# Fitting a minibinder to a mixed polar and nonpolar surface

How can a small helical protein cover exposed nonpolar side chains while accommodating the charges and backbone groups that lie among them? Burying a hydrocarbon surface is usually favorable, but a polar group that loses its water needs another partner. This is the problem posed by a site on adenosylcobinamide-phosphate guanylyltransferase from Paenibacillus. All structures and binding effects described here are computed, not measured.

The target sequence: MIIGITGGHGSGKTSFALSYAAGFGREGLYLSTLHTSLPDGMPDSSRCRWQHLPAGEELPGLLHRINEESNLFRAERRVVVVDSVTSYLAGVHAQLWKKRPEGDNEEYDAIYIEEIAAARKRLQDALLAFQGRLFLITNDPPAYTPFTDPKERRYIIEHAALNRELARRSHQWFRLEAGMPEEVSARRFRG

The starting design, an 86-residue minibinder: SKEAIRRFGFRVFNATDEARIDIAAERARREGLSDPAASHRPMEVMLELRDSYDDEIVSRMLRKLGLSPDDDTPEMRFVREYLRRV

Predicted complex (target, then binder):
Amino acid sequence: MIIGITGGHGSGKTSFALSYAAGFGREGLYLSTLHTSLPDGMPDSSRCRWQHLPAGEELPGLLHRINEESNLFRAERRVVVVDSVTSYLAGVHAQLWKKRPEGDNEEYDAIYIEEIAAARKRLQDALLAFQGRLFLITNDPPAYTPFTDPKERRYIIEHAALNRELARRSHQWFRLEAGMPEEVSARRFRG
Amino acid sequence: SKEAIRRFGFRVFNATDEARIDIAAERARREGLSDPAASHRPMEVMLELRDSYDDEIVSRMLRKLGLSPDDDTPEMRFVREYLRRV
Repeated sequence: MIIGITGGHGSGKTSFALSYAAGFGREGLYLSTLHTSLPDGMPDSSRCRWQHLPAGEELPGLLHRINEESNLFRAERRVVVVDSVTSYLAGVHAQLWKKRPEGDNEEYDAIYIEEIAAARKRLQDALLAFQGRLFLITNDPPAYTPFTDPKERRYIIEHAALNRELARRSHQWFRLEAGMPEEVSARRFRG
Repeated sequence: SKEAIRRFGFRVFNATDEARIDIAAERARREGLSDPAASHRPMEVMLELRDSYDDEIVSRMLRKLGLSPDDDTPEMRFVREYLRRV
């Protein structure tokens, strides 16, 4: 089961995702990238106990490992929250950006394009292969123009492509505005 | 094999949750026809069904797996044993 949560920065996505996910499991795994917004500790309750696993760049590998060590009985007790799909790709983008040569460099632009697409594919494959109740926090990517740097434009394209595929495969997809969730998947076109 | 049993167990779990999601969507749609303000309830219905193995859920799960309750297959024996536990 894939449940997606999108919205603007500071819209309450993490609080909503953790609150909603806690209803579906006795054990929660919170997989973070480098930029978590949680103040202190996990929101443990009588129903659900949380473990924070800082994944960073190892998020795809961690997802594969959790899945390989799992079975039906673990899946029915557990929820997994990924915070966030955006922060994973942004981290990869930032590392590749730091390695760029000075000035325009078409050879590095080609390397960048291949590497960011490979990073998106690694995360996408791990998320879609995961077995269990999976809650994905993401952002909408910004717009770009013909004047946007080719590397930044490719990052935006890959992030949008990842969001579209995750939303297409999702069972529920929420958009938060001012802390209020709307289930946009309920309005999905039906053939 | 042990891996084949593990993979089939995940198919059972996923089909069961898909059945719950389908029921939640259908109930919310029915309520929305009677009370448009109630059309947002798939989330609340899913929370109600999250641990359920009611006959409708099991029937839909078996259909998604292409199984019949009367089958004498390793797959159907696995499902029966699992359902005894829950």

Each step makes a substitution in the binder and compares the variant with the running best, which is initially the starting design.

## 1. Phe13Trp

What does a larger aromatic ring do at position 13 in the binder's first helix?

Phe13Trp is predicted to bind far worse and is set aside. Phenylalanine nestles among target Leu72, Ala75, Glu76, Gly132 and Arg133, whereas the tryptophan variant cannot be placed reliably. The indole may be too bulky for this space, although there are no trustworthy new contacts to confirm that.

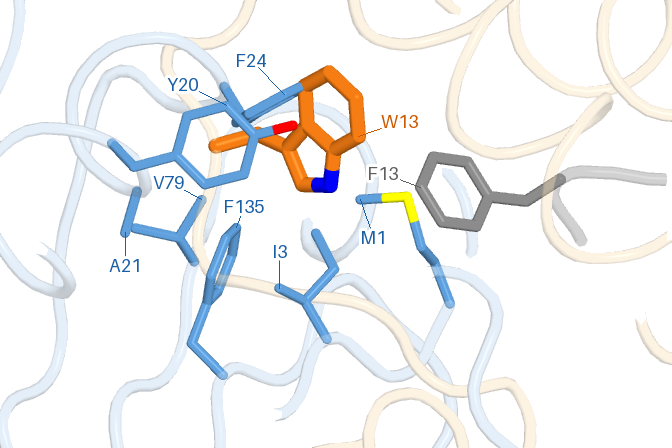
Phe13Trp is laid onto the earlier pose near target Met1, Ile3, Tyr20 and Phe24, with the old side chain gray, the new one orange and target residues blue. Each close-up shows one of several predicted models, with close polar atoms joined by dashes; a bond that most other predictions lack is treated as absent in the text.

## 2. Asp17Ser

How does a small neutral hydroxyl compare with a carboxylate in helix 1?

With Asp17Ser the modelled interface improves greatly, and this variant becomes the running best. Aspartate forms a salt bridge with target Arg133; serine hydrogen-bonds to that arginine and also touches target Met1. The pose shifts, bringing binder Phe10 against target Leu72 and binder Ile21 against target Phe24, while some earlier contacts lapse. Serine plausibly supplies a polar partner that is easier to fit and cheaper to strip of water.

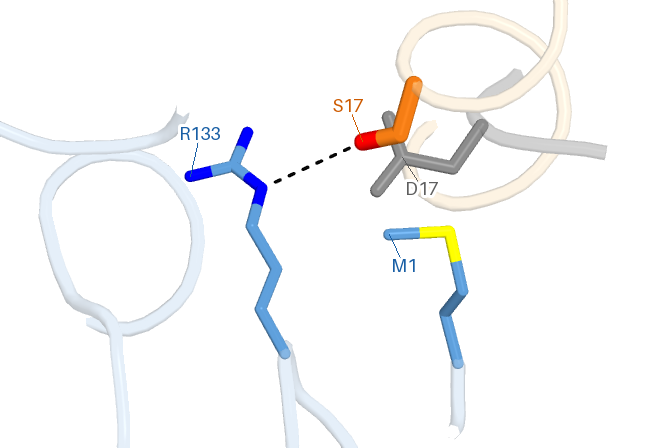
Asp17Ser is shown with target Met1 and Arg133.

## 3. Met43Ala

What follows from trimming a methionine in helix 2 to a methyl group?

The calculation disfavors Met43Ala, so methionine stays. Its long, flexible side chain lies across Phe16, Ser19 and Tyr20 on a target helix, but alanine reaches only Tyr20. Reduced coverage of this largely aromatic patch is the likely cost.

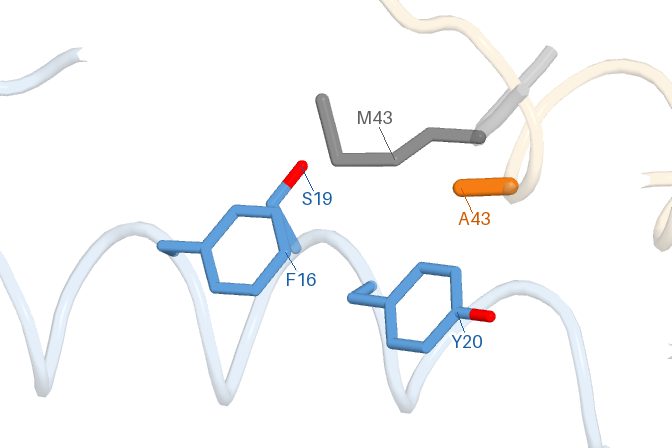
Met43Ala is shown beside target Phe16, Ser19 and Tyr20.

## 4. Arg50Thr

How does a short polar side chain compare with arginine in helix 2?

The modelled interface deteriorates sharply with Arg50Thr, which is dropped. Arginine lies along the target from Gly23 to Arg26 and hydrogen-bonds to the backbone of target Ala22, Gly25 and Arg47. Threonine bonds to target Arg47 and the Gly23 backbone but loses that extended packing. Arginine's reach and hydrogen-bond donors apparently outweigh the like charge of target Arg26 nearby.

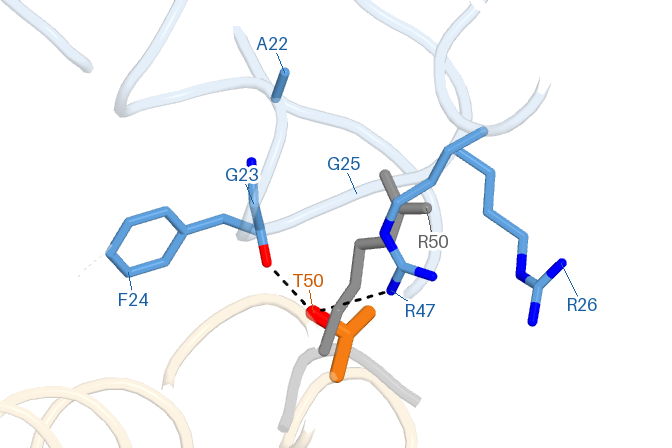
Arg50Thr appears with target Ala22 through Arg26, and Arg47.

## 5. Tyr82Glu

What happens when an acid replaces an aromatic residue in helix 4?

Tyr82Glu is strongly disfavored by the calculation, and tyrosine is retained. The ring rests against target Leu72 and Phe73, while glutamate finds no lasting contact. Binder Phe13 also loses part of its packing. A carboxylate, which prefers to stay hydrated, seems poorly matched to this nonpolar patch.

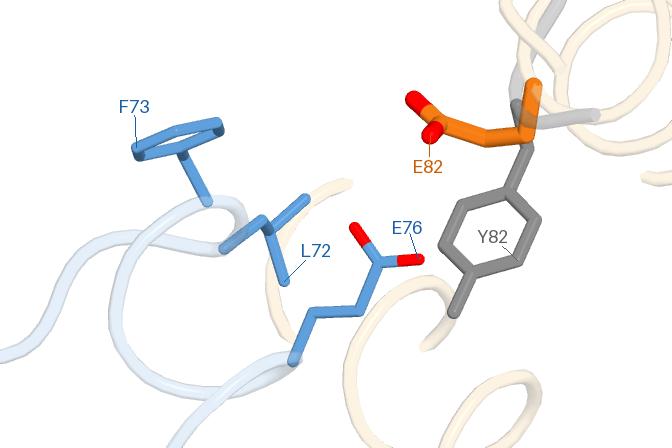
Tyr82Glu is drawn with target Leu72, Phe73 and Glu76.

## 6. Asp35Gly

What is the effect of glycine in the loop between the first two helices?

Asp35Gly is predicted to bind better and joins Asp17Ser in the running best. Neither residue at position 35 touches the target consistently, so contacts do not explain the gain. Glycine permits unusual backbone angles and might help the helices settle, though removing the charge could also matter.

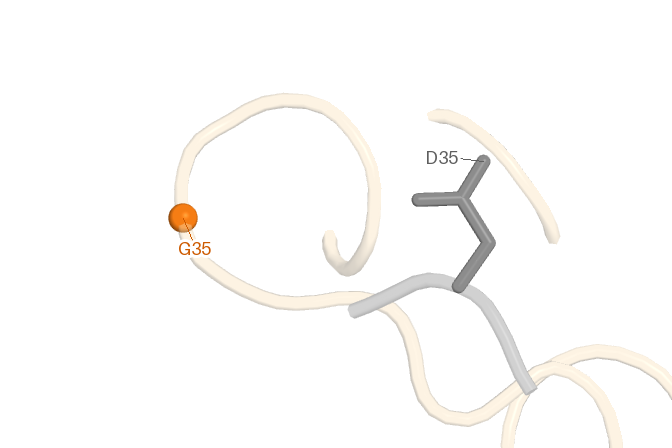
Asp35Gly is shown with the old binder laid onto the new pose and no target residue close enough to draw.

## 7. Tyr82Met

How does a flexible nonpolar chain fare at position 82?

Tyr82Met leaves predicted binding about the same and is not adopted. Methionine only grazes target Phe73, giving up tyrosine's fuller contact with Leu72 and Phe73. Binder Phe13 loses the same contacts as in step 5. Those losses alone therefore seem insufficient to explain the glutamate result, and its charge becomes the likelier cause.

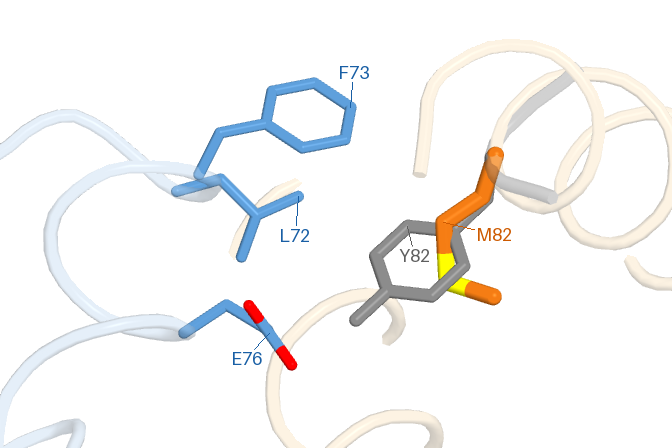
Tyr82Met appears beside target Leu72, Phe73 and Glu76.

## 8. Ile21Leu

Does it matter where the side chain branches at position 21 in helix 1?

Ile21Leu is predicted to bind worse, so isoleucine remains. Both isomers meet target Met1, Phe24 and Gln172, but leucine loses target His171. Elsewhere, binder Ser17 parts from target Met1 and binder Met43 from target Phe16, although other contacts form. Since size and polarity hardly change, shape is the probable explanation.

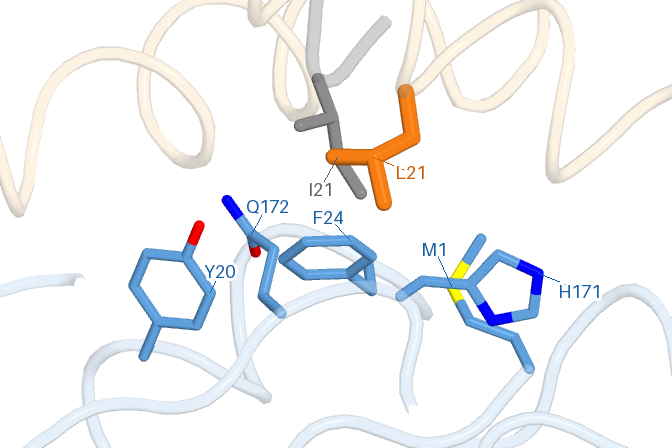
Ile21Leu is shown among target Met1, Tyr20, Phe24, His171 and Gln172.

## 9. Arg85Glu

What does reversing a charge near the end of helix 4 do?

The modelled interface is essentially as good with Arg85Glu as without it, and the running best stands. Both side chains lean against target Phe73. The contact probably uses their hydrocarbon portions, leaving the charged tips in water.

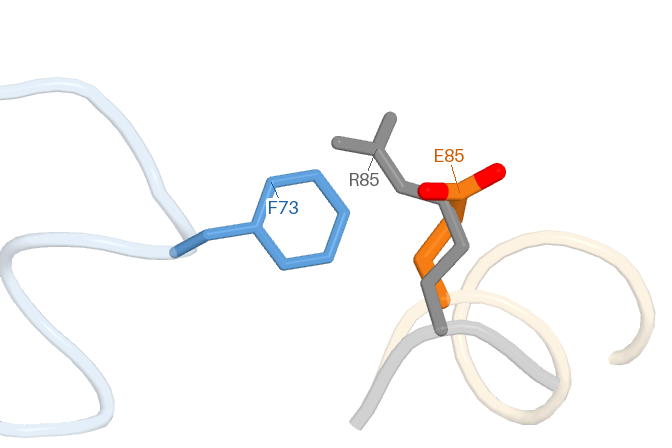
Arg85Glu is drawn next to target Phe73.

## 10. Ile21Glu

How does position 21 respond to a charged side chain?

The calculation disfavors Ile21Glu, and it is not kept. Glutamate touches and hydrogen-bonds to target His171 but gives up isoleucine's contacts with target Met1, Phe24 and Gln172, and the binder shifts. The new bond apparently cannot repay the lost packing. Together with the leucine result, this suggests that both nonpolar character and shape count here.

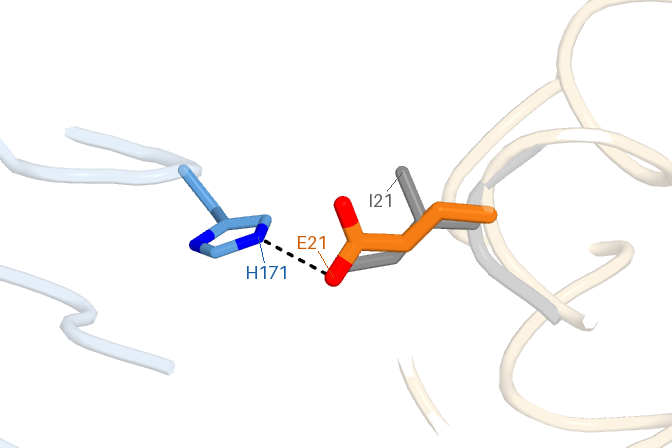
Ile21Glu is shown with target His171, the old binder laid onto the new pose.

## 11. Glu18Val

What comes of exchanging an acid in helix 1 for a small hydrophobic residue?

Glu18Val is predicted to bind about equally well and is not carried forward. Glutamate lies against target Met1 and His171, which valine merely brushes, and binder Ile21 loses its contact with His171. These contacts appear to contribute little, so losing His171 is unlikely to be the whole explanation in step 8.

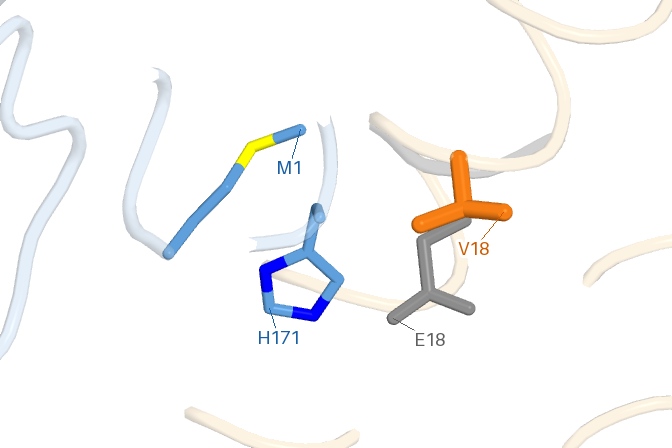
Glu18Val appears with target Met1 and His171.

## 12. Arg20Trp

What happens when a large aromatic group replaces arginine at position 20 in helix 1?

With Arg20Trp the modelled interface deteriorates greatly, so arginine stays. It sits near the like charge of target Arg133, and tryptophan removes that pairing while touching target Phe24. However, binder Arg50 loses its own contact with Phe24, and binder Arg6 loses a hydrogen bond to the backbone of target Asn67. The indole may crowd a surface that the binder already uses.

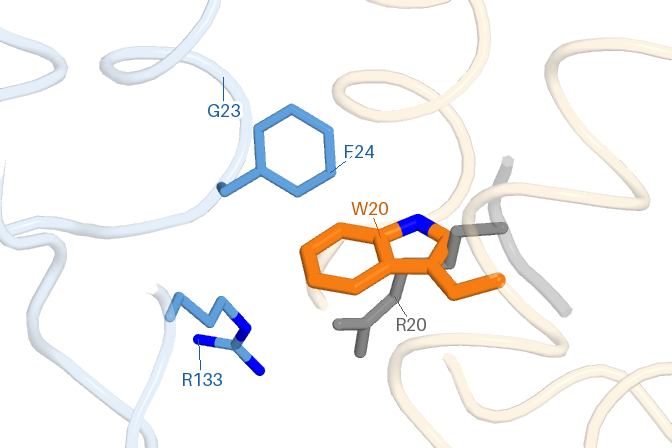
Arg20Trp is drawn with target Gly23, Phe24 and Arg133.

## 13. Arg6His

How does histidine compare with arginine near the start of helix 1?

Arg6His makes no appreciable difference to predicted binding, and the running best is unchanged. Arginine hydrogen-bonds to target Gln131 and to the backbone of target Asn67 and Ser70, while histidine scarcely reaches Gln131. The contacts alone would suggest a penalty. Perhaps water replaces these bonds at little cost.

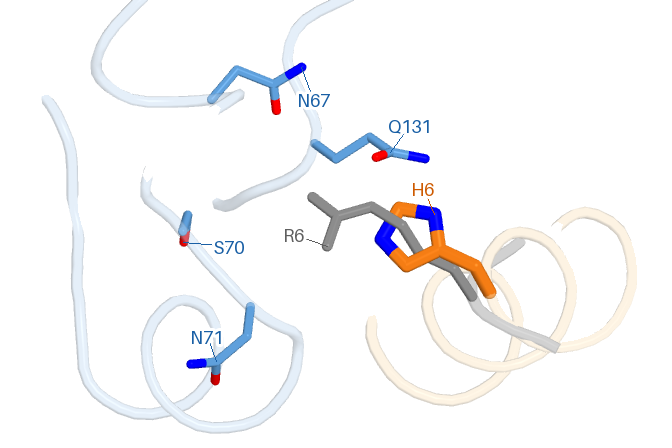
Arg6His is shown near target Asn67, Ser70, Asn71 and Gln131.

## 14. Arg85Leu

What does a purely nonpolar side chain do at position 85?

The calculation neither favors nor disfavors Arg85Leu, so arginine is kept. Leucine maintains the contact with target Phe73, as glutamate does in step 9. With positive, negative and neutral residues performing alike, this position seems largely indifferent to charge.

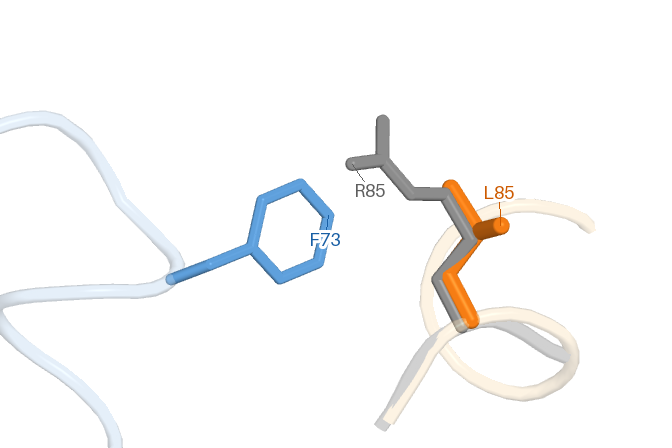
Arg85Leu appears beside target Phe73.

## 15. Arg50Glu

What follows from reversing the charge at position 50?

Arg50Glu is predicted to bind far worse and is discarded. An acid might be expected to attract target Arg26, yet the variant has no dependable placement. In the running best, arginine donates hydrogen bonds to the backbone of target Ala22 and Arg47. A carboxylate cannot do so, which suggests that satisfying the backbone matters more than complementing the neighboring charge.

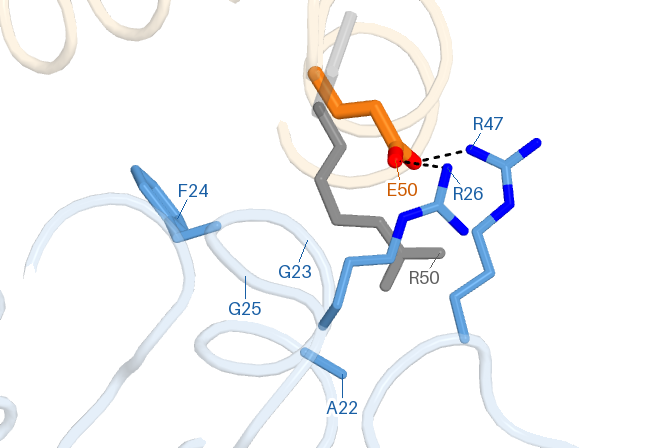
Arg50Glu is drawn with target Ala22 through Arg26, and Arg47.

## 16. Phe13Leu

How does a smaller aliphatic residue fare at position 13?

Phe13Leu is favored by the calculation and enters the running best. Leucine keeps phenylalanine's contacts with target Leu72, Ala75, Glu76 and Arg133, while binder Phe10 takes over target Gly132. Binder Ser17 now reaches target Phe24, and binder Val86 reaches target Glu76. A compact side chain may let the surfaces settle together, consistent with the tryptophan result in step 1.

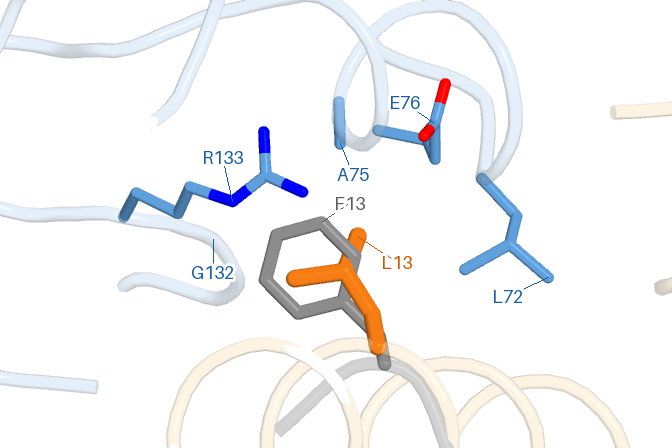
Phe13Leu is shown among target Leu72, Ala75, Glu76, Gly132 and Arg133.

## 17. Arg50Phe

What is the effect of an uncharged aromatic ring at position 50?

The calculation strongly disfavors Arg50Phe, and arginine remains. No reliable bound arrangement emerges, so new contacts cannot be assigned. Phenylalanine offers a flat surface but nothing to replace arginine's hydrogen bonds to the target backbone at Ala22 and Arg47. Like threonine and glutamate, it lacks the combination of length and donors that this position appears to need.

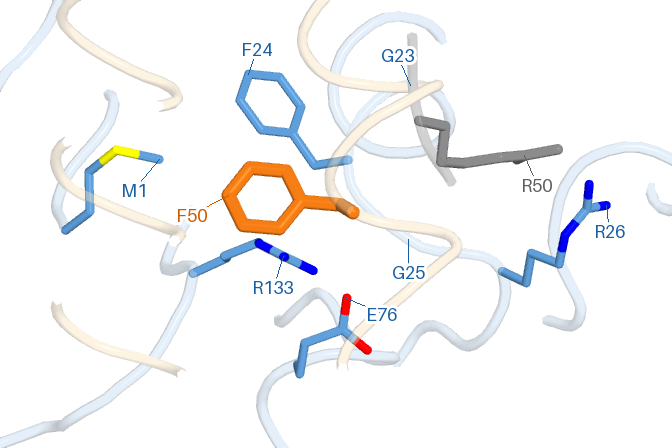
Arg50Phe is laid onto the earlier pose with target Met1, Gly23 through Arg26, Glu76 and Arg133.

## 18. Leu47Tyr

What does a larger, partly polar side chain do at position 47 in helix 2?

Predicted binding holds level with Leu47Tyr, which is not adopted. Leucine touches target Gly23, and tyrosine keeps that contact while extending to target Arg47. There seems to be room for the ring, but the added contact brings no evident benefit.

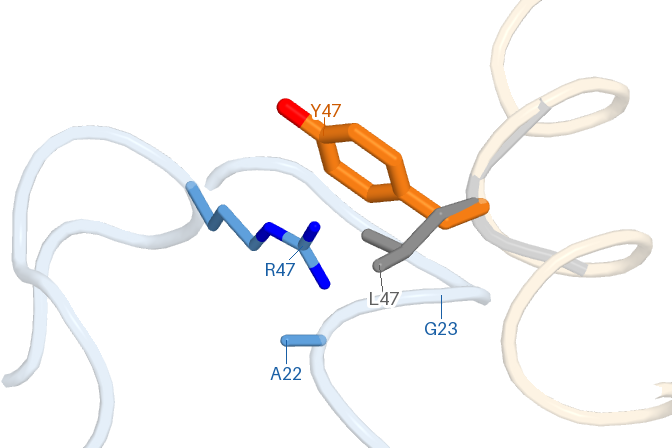
Leu47Tyr appears with target Ala22, Gly23 and Arg47.

## The resulting design

The overall best carries Phe13Leu+Asp17Ser+Asp35Gly. It is predicted to bind far better than the starting design, and its interface is modelled with confidence.

Its sequence: SKEAIRRFGFRVLNATSEARIDIAAERARREGLSGPAASHRPMEVMLELRDSYDDEIVSRMLRKLGLSPDDDTPEMRFVREYLRRV

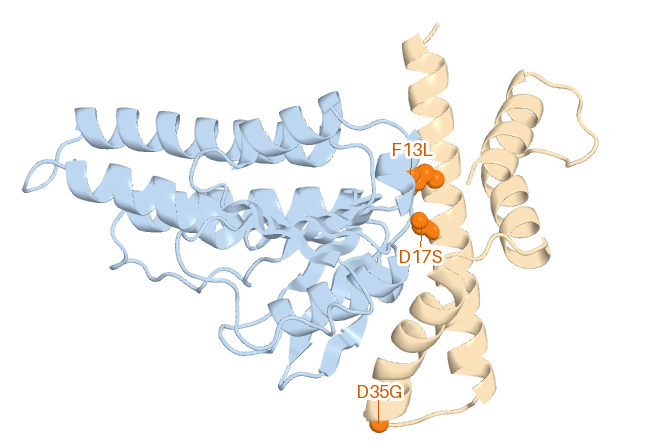
The whole final complex shows the target in pale blue, the binder in pale orange and the side chains that differ from the start as orange spheres.

## What this target wants from a binder

In helix 1, the predictions favor modest size and suitable shape. They prefer leucine at position 13 against the target's Leu72 helix, neutral serine at 17 beside target Arg133, and isoleucine at 21 against target Met1 and Phe24.

In helix 2, they favor a long nonpolar residue such as methionine at 43, over target Phe16 and Tyr20, and especially arginine at 50, reaching the target backbone. Glycine is preferred to aspartate at loop position 35, for reasons the contacts leave open. In helix 4, tyrosine or methionine suits position 82, near target Phe73. Binder positions 6, 18, 47 and 85 tolerate the alternatives tried.

The predictions argue against tryptophan at binder position 13 or 20, an acid at 17, 21, 50 or 82, leucine at 21, alanine at 43, and threonine or phenylalanine at 50. They also caution against removing an arginine merely because a like charge lies nearby: every replacement tried for binder Arg20 or Arg50 is predicted to bind far worse.